# Fitting a minibinder to a phage head-tail joining protein

How does a small protein bind a surface where greasy, aromatic and charged groups lie side by side? Burying hydrocarbon is generally favorable, but a polar group stripped of water needs a new partner. That is the problem posed by this site on a phage head-tail joining protein from Pseudonocardiaceae.

Target sequence: MIPLKIPAVLLPHTITLRPFIGTGPYGDVHGDPVVIRRAFVEDRRRLVRSTTGEEVVSETTVRTRPREHIPVGSLVTVWAETPHERTARVIIAALFDHPSSWTHVEVALA

Starting binder, 74 residues: MSLRDFLEILIRIFRELNSSTASERYDVGGFIIVARADGRSPRYFRFYKRNEDGSLTEKSMFEILDLIDERENQ

A model of the two together, with the target as the first chain:
Amino acid sequence: MIPLKIPAVLLPHTITLRPFIGTGPYGDVHGDPVVIRRAFVEDRRRLVRSTTGEEVVSETTVRTRPREHIPVGSLVTVWAETPHERTARVIIAALFDHPSSWTHVEVALA
Amino acid sequence: MSLRDFLEILIRIFRELNSSTASERYDVGGFIIVARADGRSPRYFRFYKRNEDGSLTEKSMFEILDLIDERENQ
């Protein structure tokens, strides 16, 4: 049987998400940290088009389960507690829900 | 190679590497999987497709799965 979702073992990485909530008087507002334990983190530079149409360089792509909600503008920490730890802003997020594709959420980080 | 066969091999590779810090390289049906022990926890993975001329093109794991799935459905 061909699985319709990615096996957990193929999502070995953990990220920390602070969801974008909105913009307040002192700038962007983010929620409390949420730990997502089943992710795949890929540090690969690529050019992406932002929600405003600008071409922006993304340094990292994260892929997670389709039920994870990761709004554009969220803060994501990758490689926590390692020398490569960094926190980056979500540029784009998309749900890949196609019969011939592996359903997942893909986010591009700055 | 079928999508099921590839997935079974990939799952086995990932399970073995989750208990190891060594850098490793695998060739599975013309797709190259590289695991690097460079301080990213548990490790950093890179994937490539071998072209007919022997060169390698970097792909994501998901792009490779899509390629194999597409081939099976032709």

Every structure here, and every gain, loss or tie, is a computational estimate rather than a measurement. Each variant is built on and compared with the working design, the best so far. Substitutions always belong to the binder.

## 1. S41K/D69Y

Problem: Is the predicted effect of S41K/D69Y on affinity positive, negative, or null?

Solution: Positive. In the binder's second helix, D69 only grazes target S100, whereas tyrosine rests against it. At loop position 41, serine brushes target H13, W79 and T82, and lysine only T82. The broad ring plausibly adds buried surface, though neither substitution is tested alone. Both enter the working design.

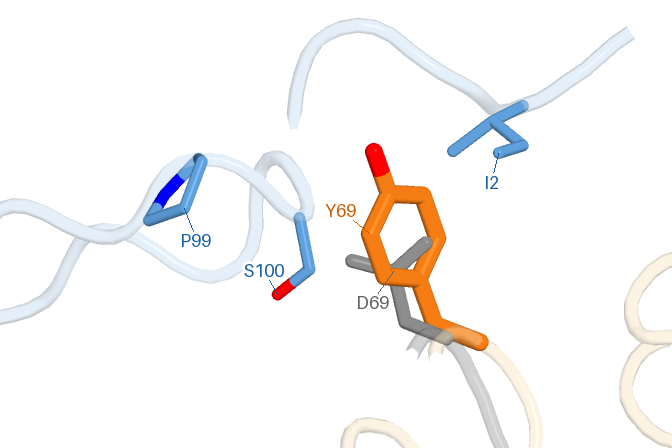
D69Y near target I2, P99 and S100, with the old side chain gray, the new one orange and target residues blue. These views use one predicted model apiece and draw its polar contacts as dashes; the text goes by what most predictions agree on, which may be fewer bonds.

## 2. L7M/I11D

Problem: If the L7M/I11D variant were made, would it be expected to lose its grip?

Solution: Yes, badly, and no reliable bound arrangement emerges. In the binder's first helix, L7 lies against target W102, and I11 against target P7, V9 and L10. Forcing aspartate's charge into that greasy patch is the likelier culprit, although methionine may contribute. Neither is kept.

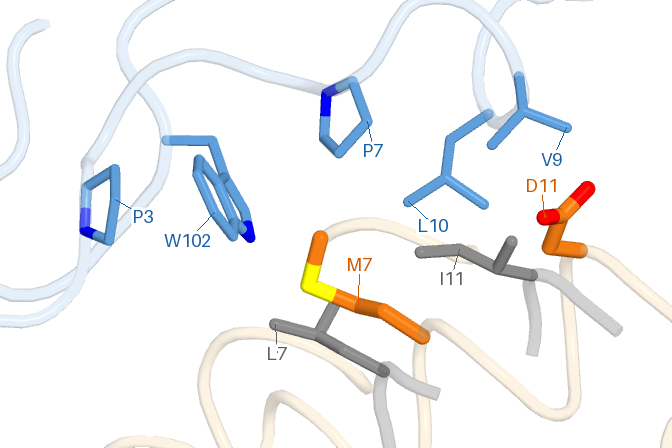
L7M/I11D with target P3, P7, V9, L10 and W102.

## 3. R4F/E58I

Problem: Assume R4F/E58I were introduced. Is binding predicted to drop?

Solution: Yes, it is predicted to drop. First-helix R4 skims target M1, while phenylalanine finds no lasting partner. On the binder's fourth strand, isoleucine leans on target R44 as glutamate did, and binder R46 gains a hydrogen bond to the backbone of target D43. These contacts do not explain the loss, and the pair is dropped.

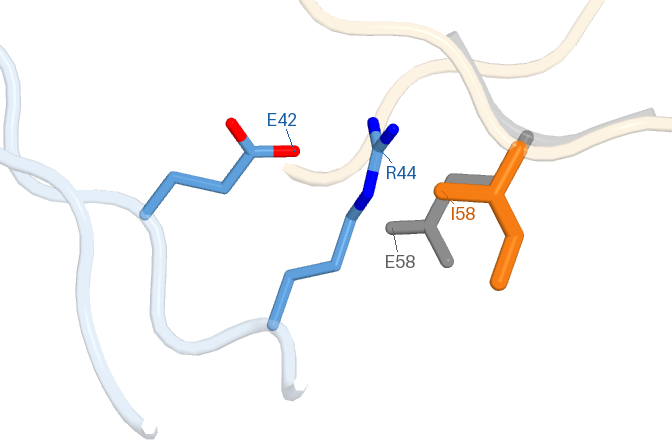
E58I beside target E42 and R44.

## 4. L10V/F14S

Problem: Does L10V/F14S have a positive, negative, or null effect on computed affinity?

Solution: Strongly negative, leaving no credible model of the complex. In the first helix, binder L10 meets the target's own L10, and binder F14 covers target V9, L10, P12 and F40. Shrinking both side chains, and making one polar, probably hollows out this hydrophobic cluster. The working design keeps L10 and F14.

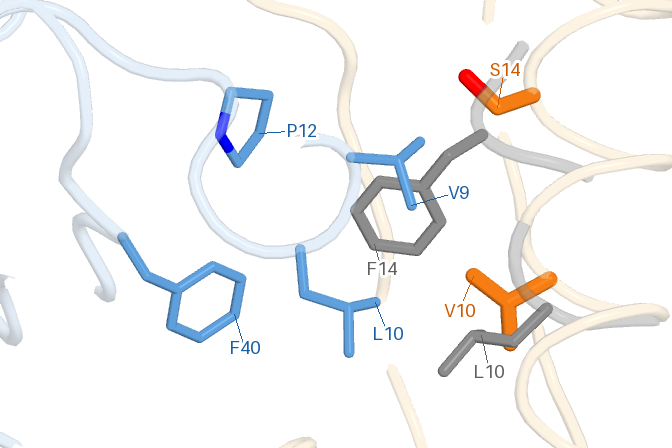
L10V/F14S with target V9, L10, P12 and F40.

## 5. Y44V/F62Y

Problem: Would the Y44V/F62Y variant be predicted to lose its hold on the target?

Solution: Yes, its modelled hold loosens greatly. Third-strand Y44 contacts target E42, D43 and W79 and hydrogen-bonds to the D43 backbone; valine merely grazes W79. Second-helix F62 nestles among target I6, R63, W102 and H104; tyrosine trades I6 and W102 for S101. Binder R40 also loses its salt bridge to target D43. Both positions surrender contacts, so either could be responsible, and neither substitution stays.

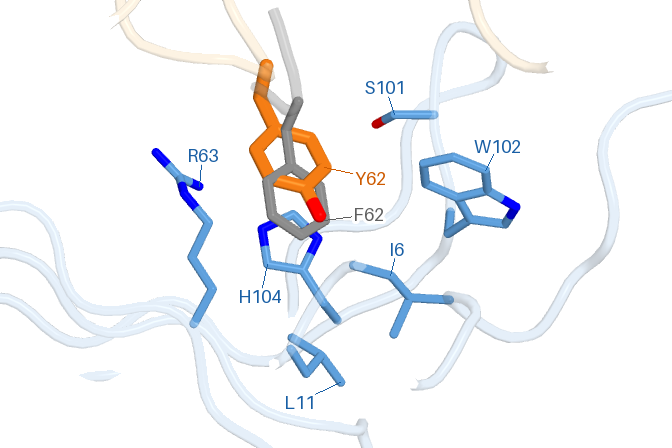
F62Y among target I6, L11, R63, S101, W102 and H104.

## 6. P42Y/Y44Q

Problem: Suppose P42Y/Y44Q is introduced. Is binding predicted to fall?

Solution: No, it is predicted to rise. On the third strand, P42 touches target P12 and H13, while tyrosine lies against target W79 and H84. Q44 gives up Y44's contacts with target E42 and W79, but keeps the hydrogen bond to the D43 backbone and adds another to that residue.

Nearby, binder K41 gains a salt bridge to target E81, binder R40 loses its bridge to target D43, and binder D38 exchanges a backbone hydrogen bond to target H84 for a side-chain one. The pair seems to divide the labor, with a ring facing rings and an amide facing an acid. Both are carried forward.

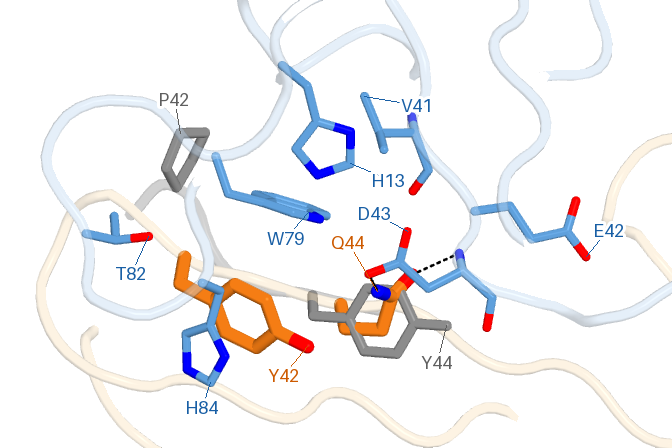
P42Y/Y44Q with target H13, V41, E42, D43, W79, T82 and H84.

## 7. Y42Q

Problem: Is the modelled effect of Y42Q on affinity positive, negative, or null?

Solution: Negative. Glutamine still touches target W79 and hydrogen-bonds to the backbone of target T14, but it loses target H84. The hydrogen bonds from binder D38 to target H84 and from binder Q44 to the target D43 backbone also disappear. This single substitution suggests that the ring supports its neighbors' contacts as well as its own. Y42 stays.

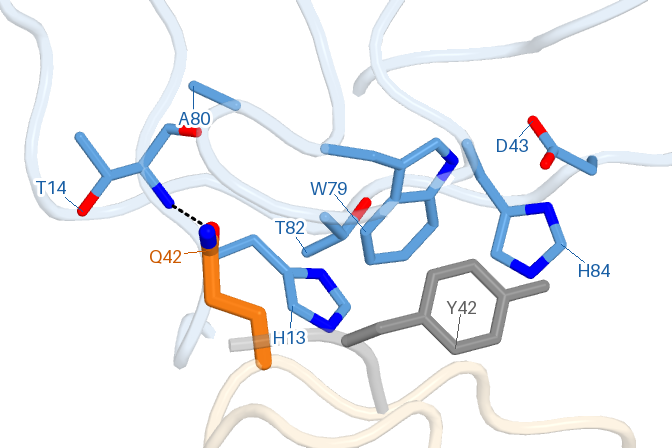
Y42Q with target H13, T14, D43, W79, A80, T82 and H84.

## 8. N18M/M61F

Problem: If N18M/M61F were made, would the predicted grip weaken?

Solution: Yes, it would weaken. Loop residue N18 brushes target V9 and P12, and methionine settles against P12. In the second helix, F61 retains M61's partners, target L10 and F40, and adds a backbone hydrogen bond with target E42. The contacts look richer and leave the decline unexplained. The working design is unchanged.

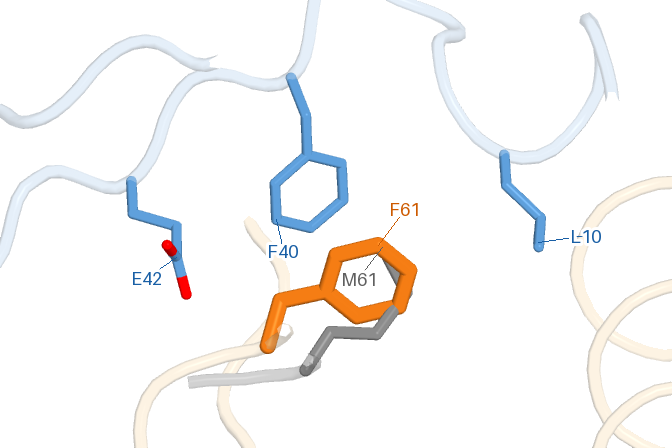
M61F beside target L10, F40 and E42.

## 9. E58Q

Problem: Assume E58Q were introduced. Is computed binding going to drop?

Solution: No, it is predicted to rise. Binder E58 sits close to another negative charge, target E42. Glutamine has nearly the same shape without the charge, and it preserves both the contact and the backbone hydrogen bond with target R44. Farther off, binder L3 and F62 replace L7 against target W102, and binder D66 bonds to that residue's backbone.

Relief of repulsion is a reasonable inference. Isoleucine also removed the charge, without a benefit, but it differs in shape and came with R4F. Q58 joins the working design.

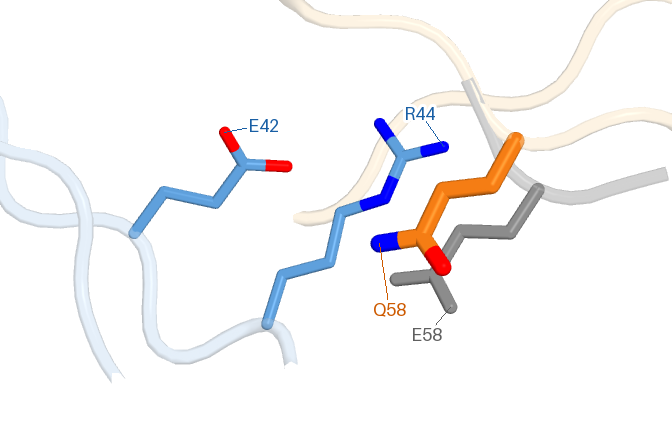
E58Q beside target E42 and R44.

## 10. R43V/L65W

Problem: Is R43V/L65W predicted to be positive, negative, or null for affinity?

Solution: Sharply negative, with no trustworthy placement on the target. Third-strand R43 makes a backbone hydrogen bond with target H13, and second-helix L65 rests on target W102. Tryptophan may be too bulky there, but the loss of arginine could equally be responsible. Both are set aside.

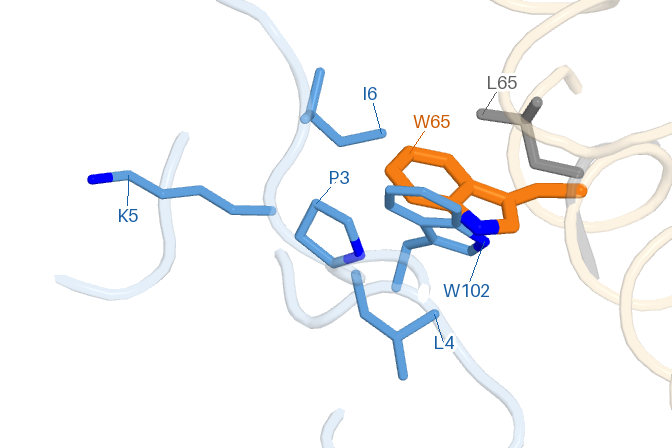
L65W, with the variant overlaid on the earlier design's pose, near target P3, L4, K5, I6 and W102.

## 11. R43I/L65V

Problem: Would R43I/L65V be expected to cost the binder its grip?

Solution: Yes, severely, and the bound position is again uncertain. Valine might fall short of target W102, which leucine reaches. Yet both a larger and a smaller residue at 65 have now fared poorly alongside a replacement of binder R43, so the shared change deserves suspicion. Neither substitution is retained.

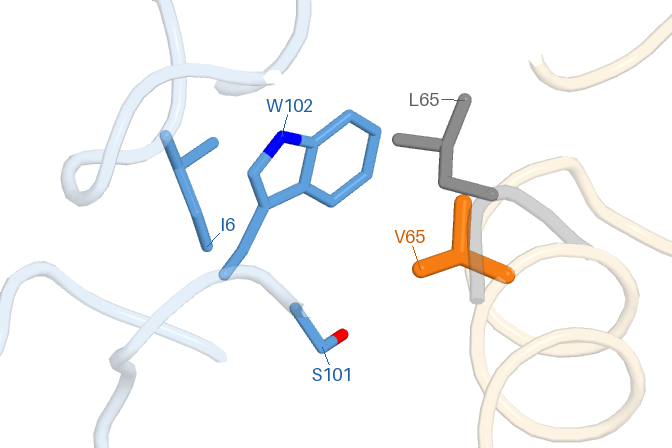
L65V near target I6, S101 and W102.

## 12. D38E

Problem: Suppose D38E is made. Is binding predicted to drop?

Solution: No, it is predicted to stay about level. On the binder's second strand, glutamate hydrogen-bonds to target H84 just as aspartate does, and binder Q44 picks up a contact with target W79. The position apparently accommodates a carboxylate at either length. With no clear gain, D38 remains.

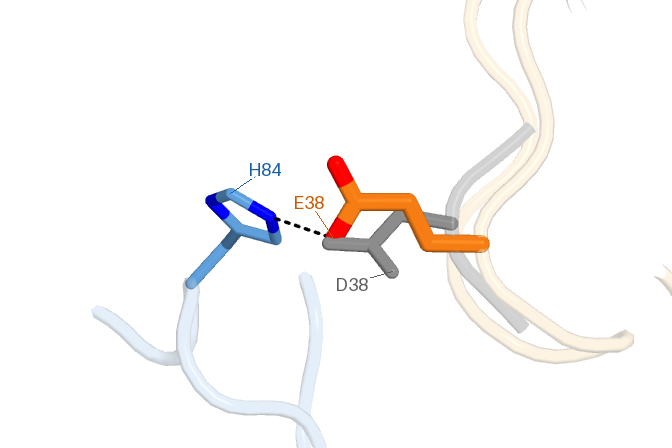
D38E beside target H84.

## 13. R43I

Problem: Taken alone, is the computed effect of R43I on affinity positive, negative, or null?

Solution: Strongly negative, and no dependable complex is found. This substitution suffices to explain the R43I/L65V result, so L65V cannot be judged. R43's backbone hydrogen bond with target H13 does not explain why the side chain matters. Perhaps arginine supports the local fold, or a β-branched replacement crowds the site. R43 stays.

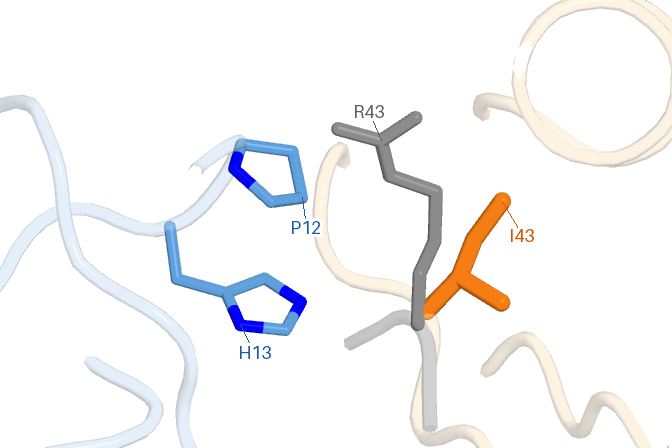
R43I beside target P12 and H13.

## 14. S23D

Problem: If the S23D variant were made, would its modelled grip loosen?

Solution: Yes, and by a lot. Neither serine nor aspartate at this first-strand position makes lasting contact with the target. Elsewhere, binder Y42 leaves target H84 and binder Q44 loses its bond to the target D43 backbone, although binder E63 gains a salt bridge to target R44. The cause is unclear, possibly an indirect effect through the binder's sheet. S23 is kept.

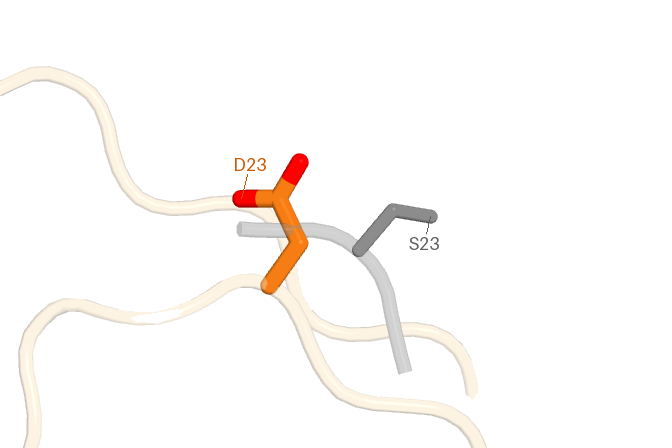
S23D, with no target residue near enough to be drawn.

## 15. D66G

Problem: Assume D66G were introduced. Is binding predicted to decline?

Solution: Yes, it is predicted to decline. Second-helix D66 lies against target S101 and hydrogen-bonds to it and to the backbone of target W102. Glycine only skims target S100. Binder L3 and F62 also leave target W102, and binder Y69 leaves target L4. Aspartate probably pins this target loop, and glycine may also destabilize the helix. D66 remains.

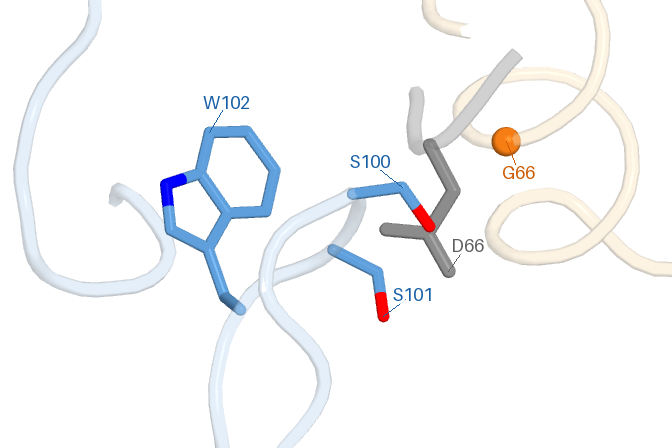
D66G near target S100, S101 and W102.

## 16. R12E/R43I

Problem: Is the expected effect of R12E/R43I on affinity positive, negative, or null?

Solution: Heavily negative, without a convincing docked structure. First-helix R12 has no persistent target partner, while R43 bonds through the backbone with target H13. Since R43I alone has a similar effect, we learn only that the charge reversal does not rescue it. Both arginines stay.

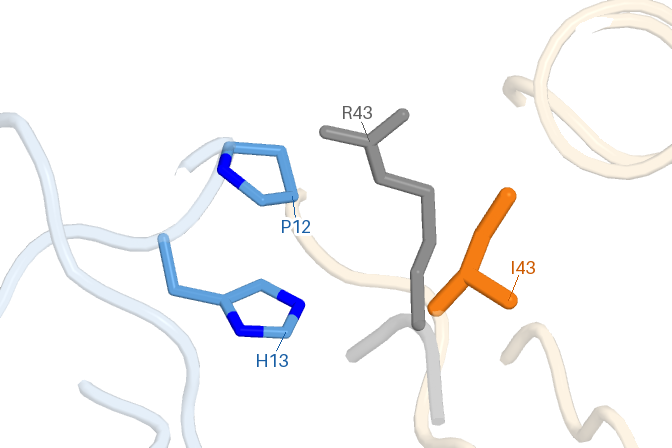
R43I next to target P12 and H13.

## 17. D38T

Problem: Would the D38T variant be predicted to lose its grip?

Solution: Yes, its predicted grip loosens greatly. Threonine loses aspartate's hydrogen bond to target H84 and finds no stable alternative. Binder F62 and D66 also lose their contacts with target W102. Since glutamate is tolerated, threonine probably lacks the necessary reach or charge. D38 is retained.

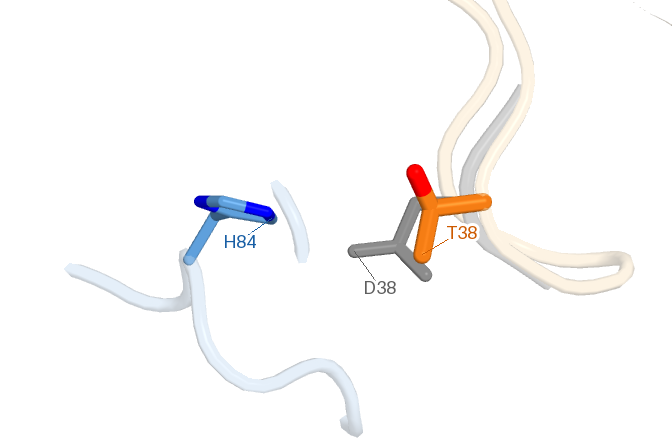
D38T beside target H84.

## What this target asks of a binder

The best design overall is variant 9, which carries S41K/P42Y/Y44Q/E58Q/D69Y. It has a confidently modelled interface and is predicted to bind far better than the starting binder.

Final sequence: MSLRDFLEILIRIFRELNSSTASERYDVGGFIIVARADGRKYRQFRFYKRNEDGSLTQKSMFEILDLIYERENQ

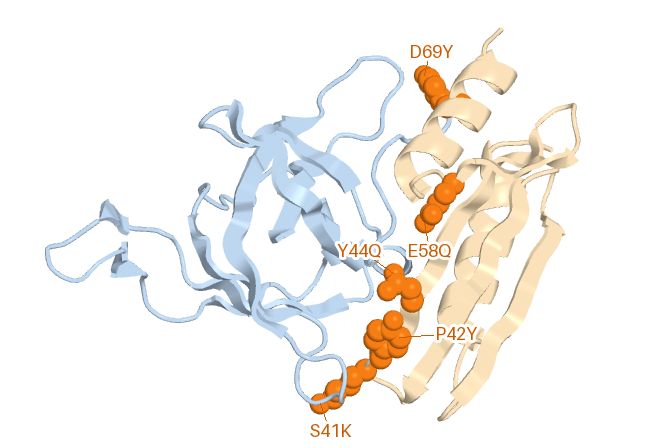
The whole final complex, with the target pale blue, the binder pale orange and side chains that differ from the start as orange spheres.

The predictions favor substantial hydrophobic side chains at binder L10, I11, F14, F45, F47 and M61, covering the patch around target V9, L10 and F40. Binder L3, F62 and L65 gather around target W102, with D66 supplying hydrogen bonds and Y69 covering target L4 and S100. Support for these hydrophobic positions comes from contacts and paired substitutions only.

Along the binder's sheet, the predictions favor an aromatic ring at 42 against target W79 and H84, a carboxylate at 38 for target H84, and neutral amides at 44 and 58, near target D43 and E42 respectively. Binder K41 pairs with target E81.

They argue against putting charge into the greasy patch, shrinking its side chains, facing target E42 with an acid, or stripping the side chain from binder position 66. They also favor keeping binder R43 and S23, where the tested replacements are very costly for reasons that direct contacts do not reveal.